# Tuning a minibinder against a bacterial thioesterase

The target was a thioesterase from an Actinomycetota bacterium: METFRGIVRPNEIDQMGHMNVAYYVDKFDHGSWGFFGEIGMDAAWMVEHHRGMMAVDQHIKYRAELVAGDRVIVTTDVLGLTEKTIRILHTMTNIGTGNVAATAEMVAVFVDLDNRSGLPLPPDVRAVVERLRDTK

The starting design was a minibinder of 65 residues: GDDPGEQRQKIMDPDEVDEFFRSDEFLKAAEAARKAIAAGELLPLKYQPLGMALAVYLAVQKQKQ

Modelled complex:
Amino acid sequence: METFRGIVRPNEIDQMGHMNVAYYVDKFDHGSWGFFGEIGMDAAWMVEHHRGMMAVDQHIKYRAELVAGDRVIVTTDVLGLTEKTIRILHTMTNIGTGNVAATAEMVAVFVDLDNRSGLPLPPDVRAVVERLRDTK
Amino acid sequence: GDDPGEQRQKIMDPDEVDEFFRSDEFLKAAEAARKAIAAGELLPLKYQPLGMALAVYLAVQKQKQ
């Protein structure tokens, strides 16, 4: 599932002429917003219901450098879930070359922002996540 | 680029979320996020995995003022 599309901007480039790692993480974060919105928990929903997703473990692998003007997409796969958590894989691809630029595997916990605690995924969200896990 | 390779950030086990969320470290992360948002800057790297939760938390707190 495509969860983000963008362009590497000149201000994202480090002294070596390549995109700084912080902007890989930033673009993956945009992918996470896109993914959670697509499964029924967009930003407005989270604010209205006082809910969030807390990434507690993240593993990024960098595979290729990116330069200003490169176009990228982020695609997101569901790897698994528990009662309270979702495990996902983001893949960042350079559109122009077709090469994977980076991947981010992460575990996110569904949380109550008032009680400040983890809680079970909503049943309708769980059903969507299970379907995405099973239909790859 | 300046950092080819891999980066792992395990902030906590999922079972430890309640303890972290109620801790002073969460409050420090929320203040750092508030400052970064106000300045139009990225979160410090150590807080970046928490960015979504922090952003929504701050929006909810603003509604309560």
């Amino acid at each position: 599932m495509e969860t983000f599309r963008g362009i590497v901007r000149p201000n994202e480039i480090d002294q070596m002429g390549h995109m700084n790692v912080a902007y890989y993480v930033d673009k993956f974060d945009h992918g996470s917003w896109g993914f959670f919105g697509e499964i029924g928990m967009d930003a407005a929903w989270m604010v209205e219901h006082h809910r969030g997703m807390m990434a507690v473990d993240q593993h990024i692998k960098y595979r290729a450098e990116l330069v200003a003007g490169d176009r990228v997409i982020v695609t997101t796969d569901v790897l698994g879930l528990t009662e309270k958590t979702i495990r996902i894989l983001h893949t960042m691809t350079n559109i122009g070359t077709g090469n994977v630029a980076a991947t981010a595997e992460m575990v996110a916990v569904f949380v109550d922002l008032d009680n400040r605690s983890g809680l079970p995924l909503p049943p309708d969200v769980r059903a969507v996540v299970e379907r995405l896990r099973d239909t790859k | 680029g300046d950092d080819p390779g891999e980066q792992r950030q395990k902030i906590m086990d999922p079972d430890e979320v309640d303890e972290f969320f109620r801790s002073d470290e969460f409050l420090k992360a929320a203040e750092a996020a508030r400052k970064a948002i106000a300045a139009g800057e990225l979160l410090p790297l150590k807080y970046q995995p928490l960015g979504m939760a922090l952003a929504v938390y701050l929006a909810v707190q603003k509604q309560k003022q």

The site centred on an exposed strand of the target, V56 to Y62, which paired backbone to backbone with binder residues G5 to M12. Beside it lay a hydrophobic patch formed by the target's M54, V109, V111 and L113, covered by the binder's first and third helices. The third helix also reached a helical surface around the target's W33, F36, M46 and V47.

All structures and binding effects here are computed estimates, not measurements. Each trial mutated the best design so far, called the parent, and was compared with it. Mutations always refer to the binder.

## Trial 1: G5S

With G5S, the binder was predicted to bind the target no differently. This loop residue formed a backbone hydrogen bond with the target's Y62, and serine kept it. Such a bond needs no particular side chain, which may explain the tolerance. The starting design remained the parent.

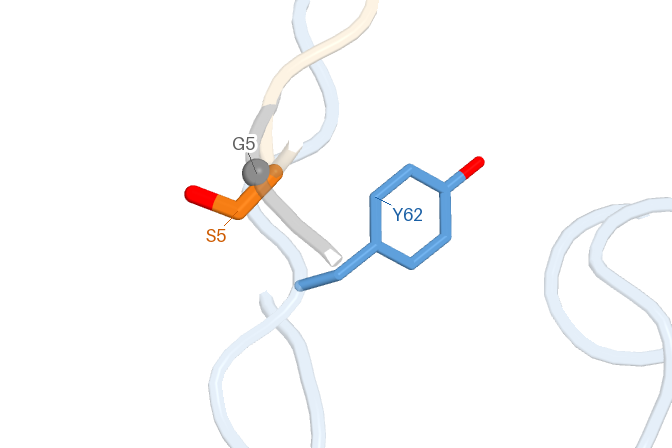
G5S beside target Y62, with the old side chain in gray, the new one in orange and the target in blue. Throughout, dashed lines are the polar contacts of just the one model drawn; the text follows the consensus of the predictions, so the two can differ.

## Trial 2: K10L and D18E

Introducing K10L and D18E left predicted binding intact. On the binder's strand, K10 had rested against the target's D57, whereas leucine only grazed that area. In the first helix, E18 stayed against the target's S117 but lost aspartate's hydrogen bond to the G118 backbone. New contacts elsewhere, from binder V17 to target M54 and binder Y57 to target R116, may have compensated. Neither mutation was kept.

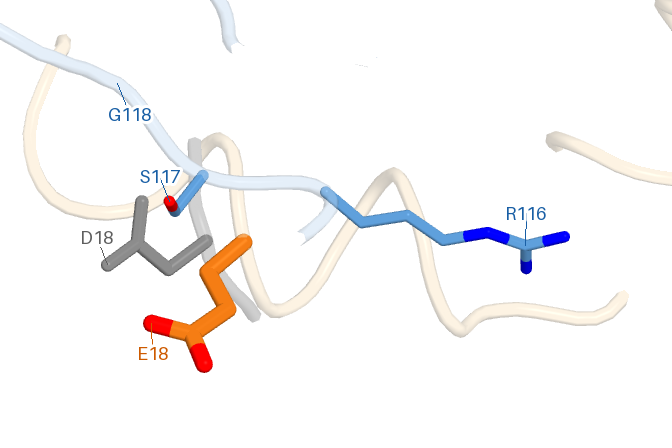
D18E with target R116, S117 and G118.

## Trial 3: D2N and D3W

Modelled engagement of the target by the D2N and D3W variant was essentially unchanged. Neither aspartate in the binder's opening loop had a steady partner. Asparagine brushed the target's M16, while tryptophan lay against its Y62, A64 and E65 and hydrogen-bonded to the Y62 backbone. The added contact brought no clear benefit, and the parent stayed.

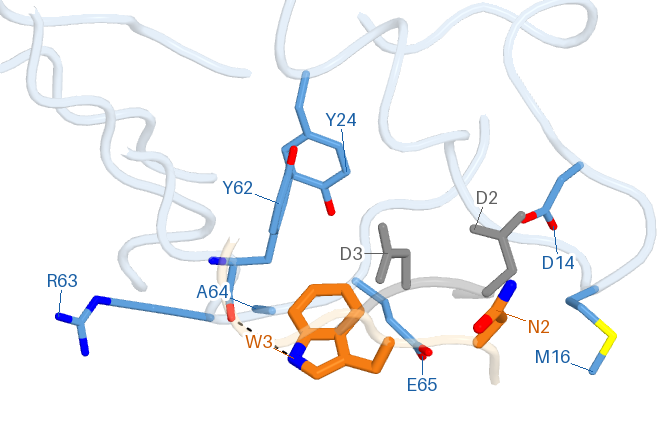
D2N and D3W near target M16, Y62, A64 and E65.

## Trial 4: K10Y and F26V

As I read the prediction, K10Y with F26V was a large loss for binding. Tyrosine leaned on the target's D57, as lysine had. F26, in the binder's second helix, had lightly touched the target's M54 and R116, and valine reached neither. The ring may have helped support the binder's fold, but the two mutations' effects could not be separated. Both were discarded.

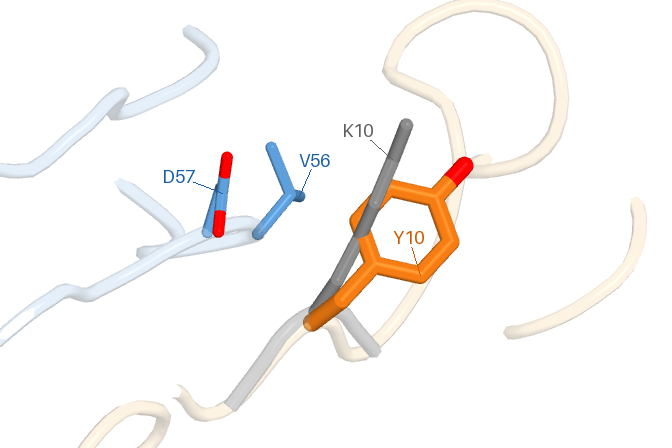
K10Y beside target V56 and D57.

## Trial 5: D3V

Here D3V kept predicted binding steady. Valine settled against the target's E65, where aspartate had made no lasting contact. Like tryptophan before it, it gave this loop position a partner without improving the design, and it was not retained.

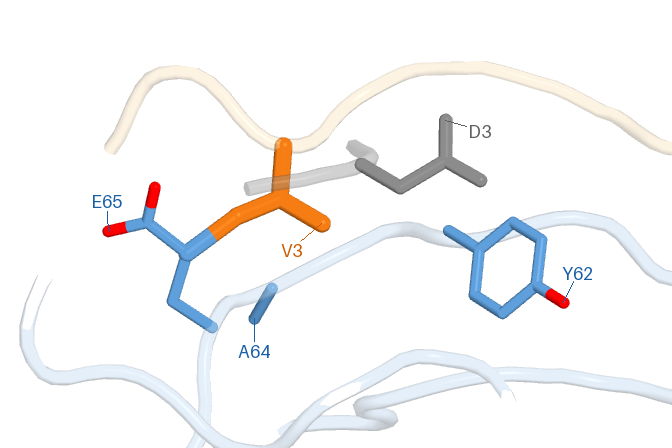
D3V near target Y62, A64 and E65, with the old binder overlaid on the new pose.

## Trial 6: R8L

Adding R8L to the binder was expected to make binding weaker. From the binder's strand, arginine had formed a salt bridge with the target's D57 and lain along its H59. Leucine preserved the H59 contact but had no charge to offer D57, the likely reason for the decline. The parent kept arginine.

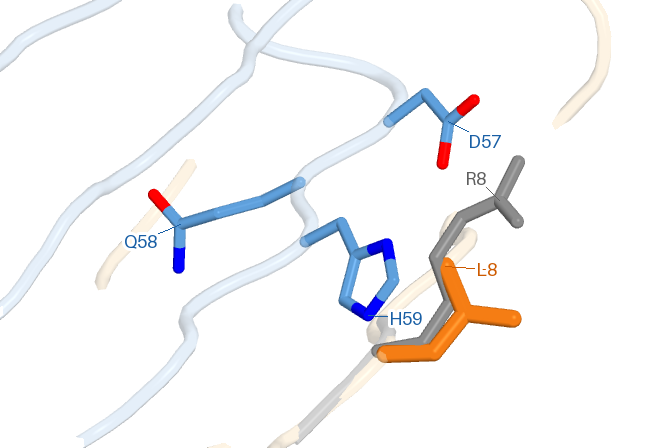
R8L across from target D57, Q58 and H59.

## Trial 7: P49Y

P49Y made the binder's predicted hold on the target much worse. Proline, early in the third helix, had skimmed the target's A55 and Q58, and tyrosine skimmed only A55. That small difference hardly explains so large a drop. Perhaps the spot suited a compact, rigid residue better than a bulky aromatic one. Proline stayed.

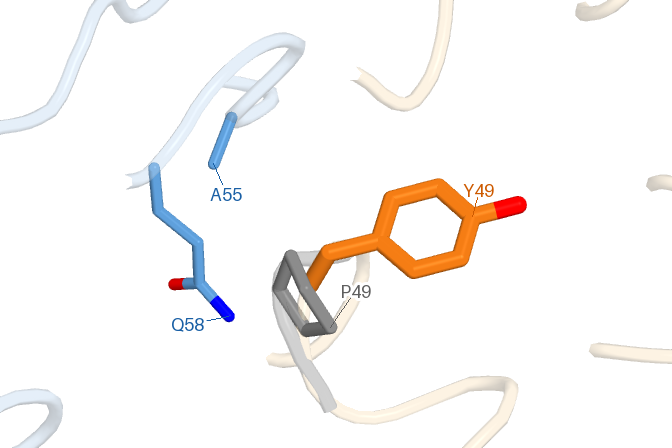
P49Y with target A55 and Q58.

## Trial 8: D18E and F26Y

Introducing D18E and F26Y sharply lowered predicted binding. Glutamate gave up aspartate's contacts with the target's S117 and G118 for a glancing one with R116. Tyrosine lost phenylalanine's light touch on the target's M54 and R116, and binder R22 lost its hydrogen bond to target N115.

The pair was rejected. Since D18E had been tolerated in trial 2, and both variants lacking F26 fared badly, suspicion fell on F26Y, though it was not tested alone.

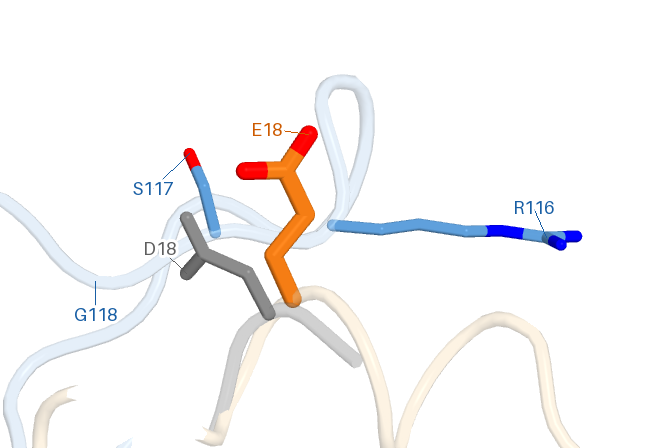
D18E alongside target R116, S117 and G118.

## Trial 9: Q48V

In the Q48V variant, predicted engagement of the target waned. Both side chains met the target's V25 from the third helix. Nearby contacts grew, while farther along the helix binder V60 parted from target V47. Valine branches close to the backbone and suits helices less well than glutamine, so it may have disturbed how this one sat. It was dropped.

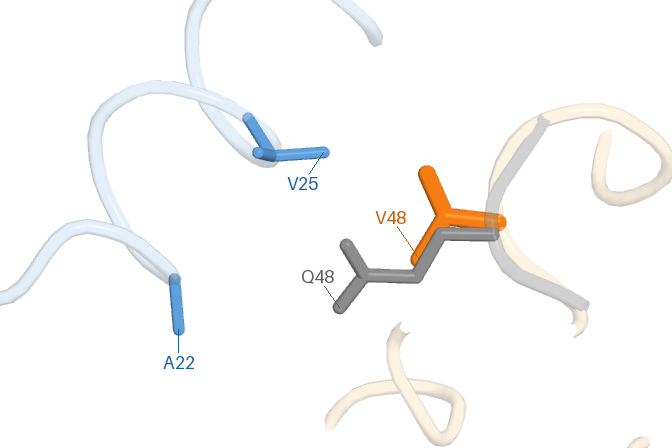
Q48V next to target A22 and V25.

## Trial 10: A59G

On my reading, A59G was a loss for predicted binding. Alanine's methyl group had nestled against the target's V47, and glycine left only a faint contact. Losing that hydrophobic fit, loosening the third helix, or both could account for the result. Alanine remained.

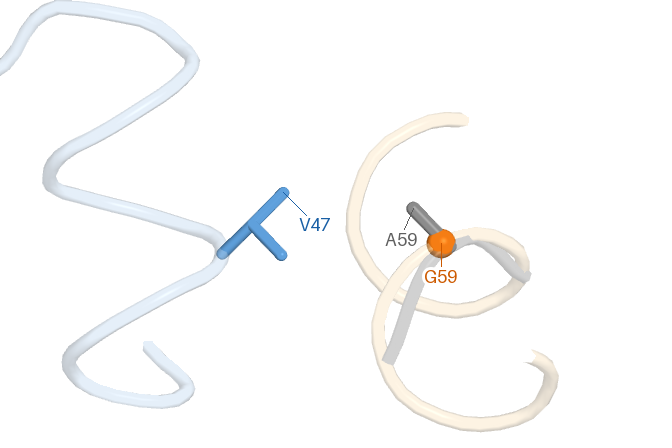
A59G facing target V47.

## Trial 11: G1N

Here G1N held computed binding about level. The binder's first residue had no steady partner as glycine, and as asparagine it merely brushed the target's R63 and A64. A chain end is often mobile, so such contacts probably counted for little. The parent was unchanged.

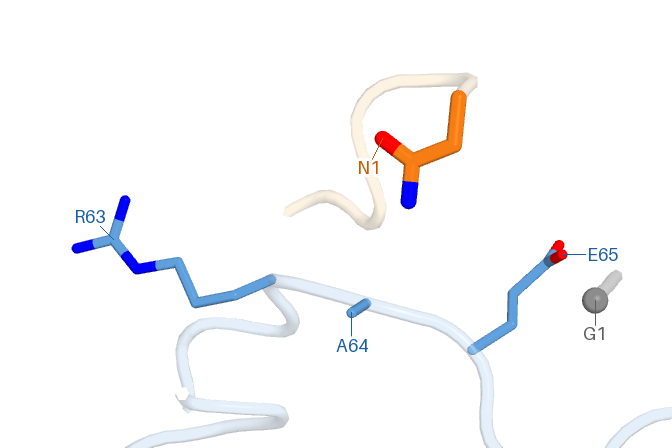
G1N near target R63, A64 and E65, with the old binder superimposed on the new pose.

## Trial 12: M12W and F21Y

Adding M12W and F21Y was predicted to make binding far weaker. Just past the binder's strand, tryptophan kept the backbone hydrogen bond to the target's V56 but lost methionine's packing there. In the first helix, tyrosine retained phenylalanine's contacts with the target's M54, V111, L113 and R116, and added a backbone hydrogen bond to R116. Binder V60 also lost touch with target V47.

Tryptophan may have been too bulky, or tyrosine's hydroxyl unwelcome in a hydrophobic patch. The trial could not distinguish these, and both were discarded.

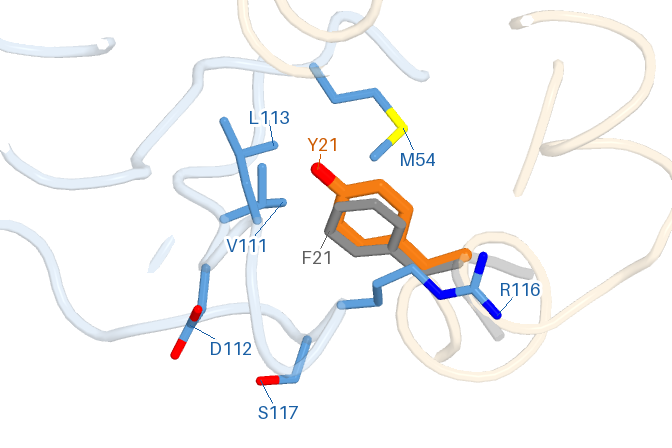
F21Y among target M54, V111, L113 and R116.

## Trial 13: A53F

With A53F, the binder was predicted to bind the target better. Alanine, midway along the third helix, had reached only the target's M54. Phenylalanine spread across its G52, M53, M54, V111 and L113, apparently filling hydrophobic space that a methyl group had left open.

The neighbours adjusted. Binder M12 and V17 gained contact with target M54 as binder F21 lost it, and binder V56 moved off target L113. The A53F variant became the parent.

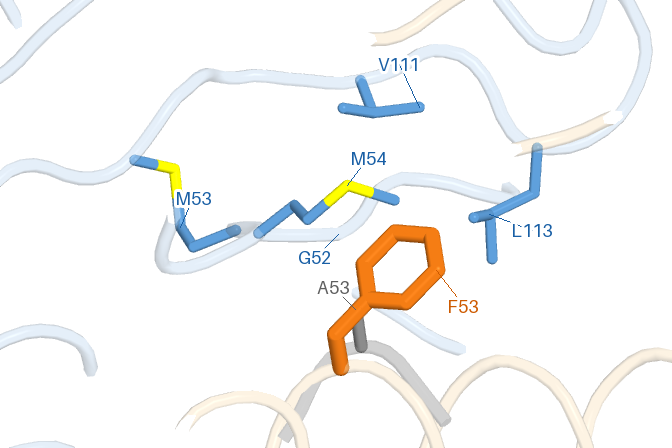
A53F with target G52, M53, M54, V111 and L113.

## Trial 14: Q7R and M12A

Introducing Q7R and M12A raised predicted binding. On the strand, arginine kept the backbone pairing with the target's I60 but lost glutamine's hydrogen bond to Y62. Alanine kept both the backbone bond and the packing with the target's V56, while giving up methionine's contact with M54.

These contacts do not explain the gain, and neither mutation can take the credit alone. Both were carried forward, joining A53F in the new parent.

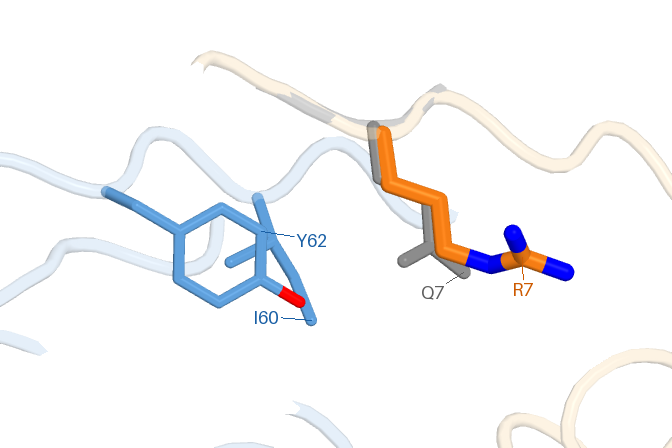
Q7R beside target I60 and Y62.

## Trial 15: D3L and Q63R

Predicted engagement by the D3L and Q63R variant persisted at about the parent's level. Leucine gave the unattached loop position contacts with the target's Y24, Y62, A64 and E65. Near the end of the third helix, arginine rested on the target's V47, where glutamine had only grazed V47 and H50. Both sites may have been too peripheral to matter, and neither mutation was kept.

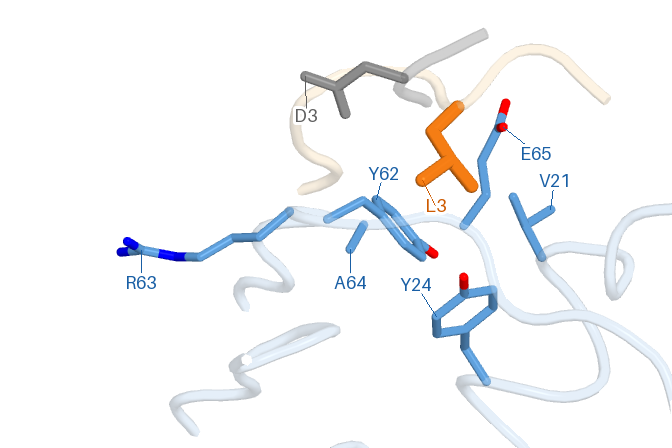
D3L near target Y24, Y62, A64 and E65.

## Trial 16: D2P and L27D

The way I see it, D2P with L27D was a non-event for predicted binding. In this parent, binder D2 made a backbone hydrogen bond to the target's E65 but also brought a like charge close to it. Proline removed both, perhaps an even trade. Position 27, in the second helix, had no steady target contact before or after. The parent stood.

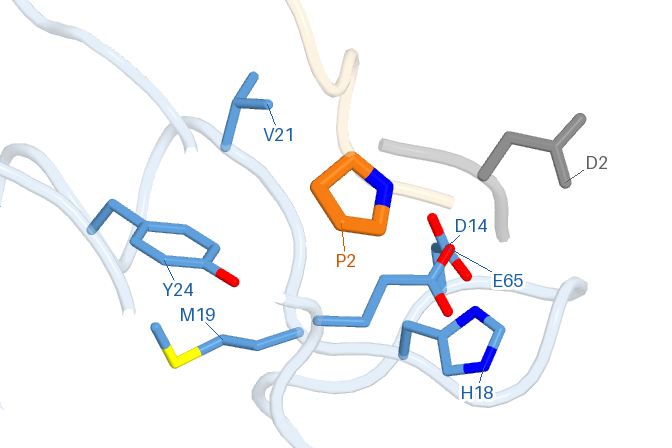
D2P near target D14, H18 and E65, with the old binder overlaid on the new pose.

## Trial 17: L50E

Here L50E greatly lowered predicted binding. Leucine in the third helix had only light contact with the target's M54 and A55, and glutamate had no steady contact at all. Binder A55 also came away from target W33, and binder P4 from target Y62. A charge beside the hydrophobic patch was probably costly, and may have unsettled the binder's own packing. Leucine stayed.

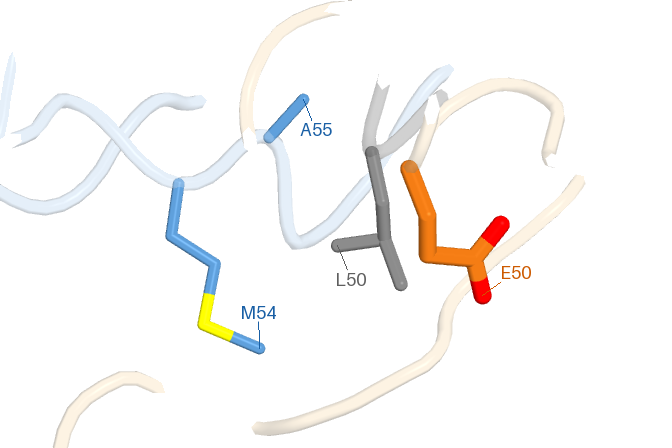
L50E with target M54 and A55.

## Trial 18: G1V and F20V

Adding G1V and F20V was expected to weaken binding. At the binder's tip, valine lost glycine's faint contacts with the target's D14, M16, H18 and E65. In the first helix, V20 still met the target's M54, but surrounding contacts rearranged: binder V17 gained some, while binder D18 left target S117 and binder F21 left target L113. The smaller side chain may have let the helix shift, although G1V could have contributed. Both were dropped.

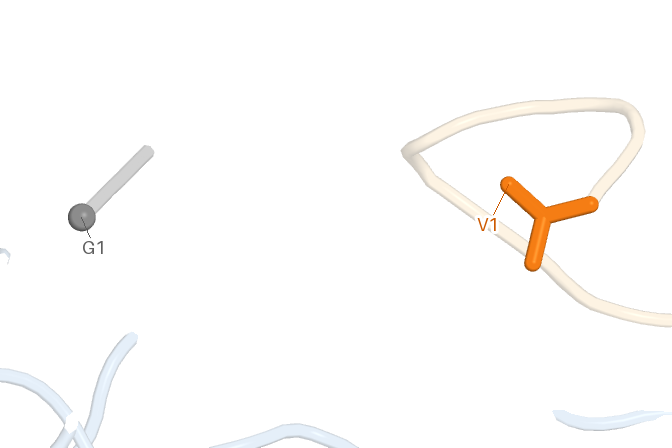
G1V with the old binder superimposed on the new pose and no target residue near enough to draw.

## Trial 19: D3L

With D3L alone, the binder was predicted to bind about as well as the parent. Where aspartate had no steady partner, leucine again lay against the target's Y24, Y62, A64 and E65. As in trial 15, covering this surface brought no clear advantage, and the mutation was not kept.

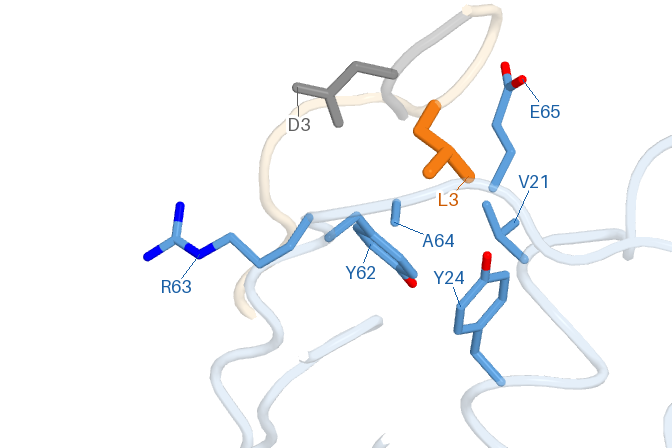
D3L beside target Y24, Y62, A64 and E65.

## The resulting design

The best design came from trial 14, carrying Q7R, M12A and A53F: GDDPGERRQKIADPDEVDEFFRSDEFLKAAEAARKAIAAGELLPLKYQPLGMFLAVYLAVQKQKQ

It was predicted to bind better than the starting design, and its interface was modelled with confidence.

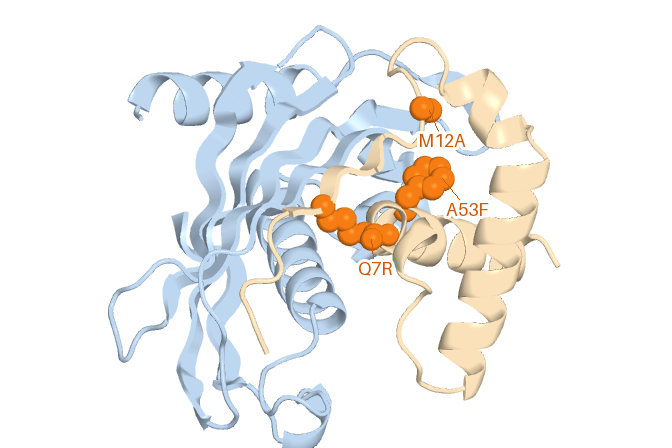
The final complex, with the target in pale blue, the binder in pale orange and the Q7R, M12A and A53F side chains as orange spheres.

## What this target wants from a binder

The predictions favor a strand paired with the target's V56 to Y62, with arginine at binder position 8 to meet the target's D57. Arginine at binder position 7 and alanine at 12 were favored as a pair.

They also favor hydrophobic cover over the target's M54, V111 and L113. Phenylalanine at binder position 53 was the only mutation to help by itself. Around it, the predictions support keeping a nonpolar L50 and a compact P49, with Q48 facing the target's V25 and A59 facing its V47. Binder F20, F21 and F26 also look worth preserving, though each was changed only alongside another residue. Binder M52 and V56 covered the surface around target W33 but went untested.

The changes to avoid, by these predictions, are a negative charge at binder position 50, a bulky ring at 49, valine at 48, glycine at 59 and loss of the salt bridge at 8. Extra contacts from the binder's first three residues offered little, while replacing the lightly touching P49 or L50 cost a great deal, so the amount of contact alone was a poor guide to a residue's importance.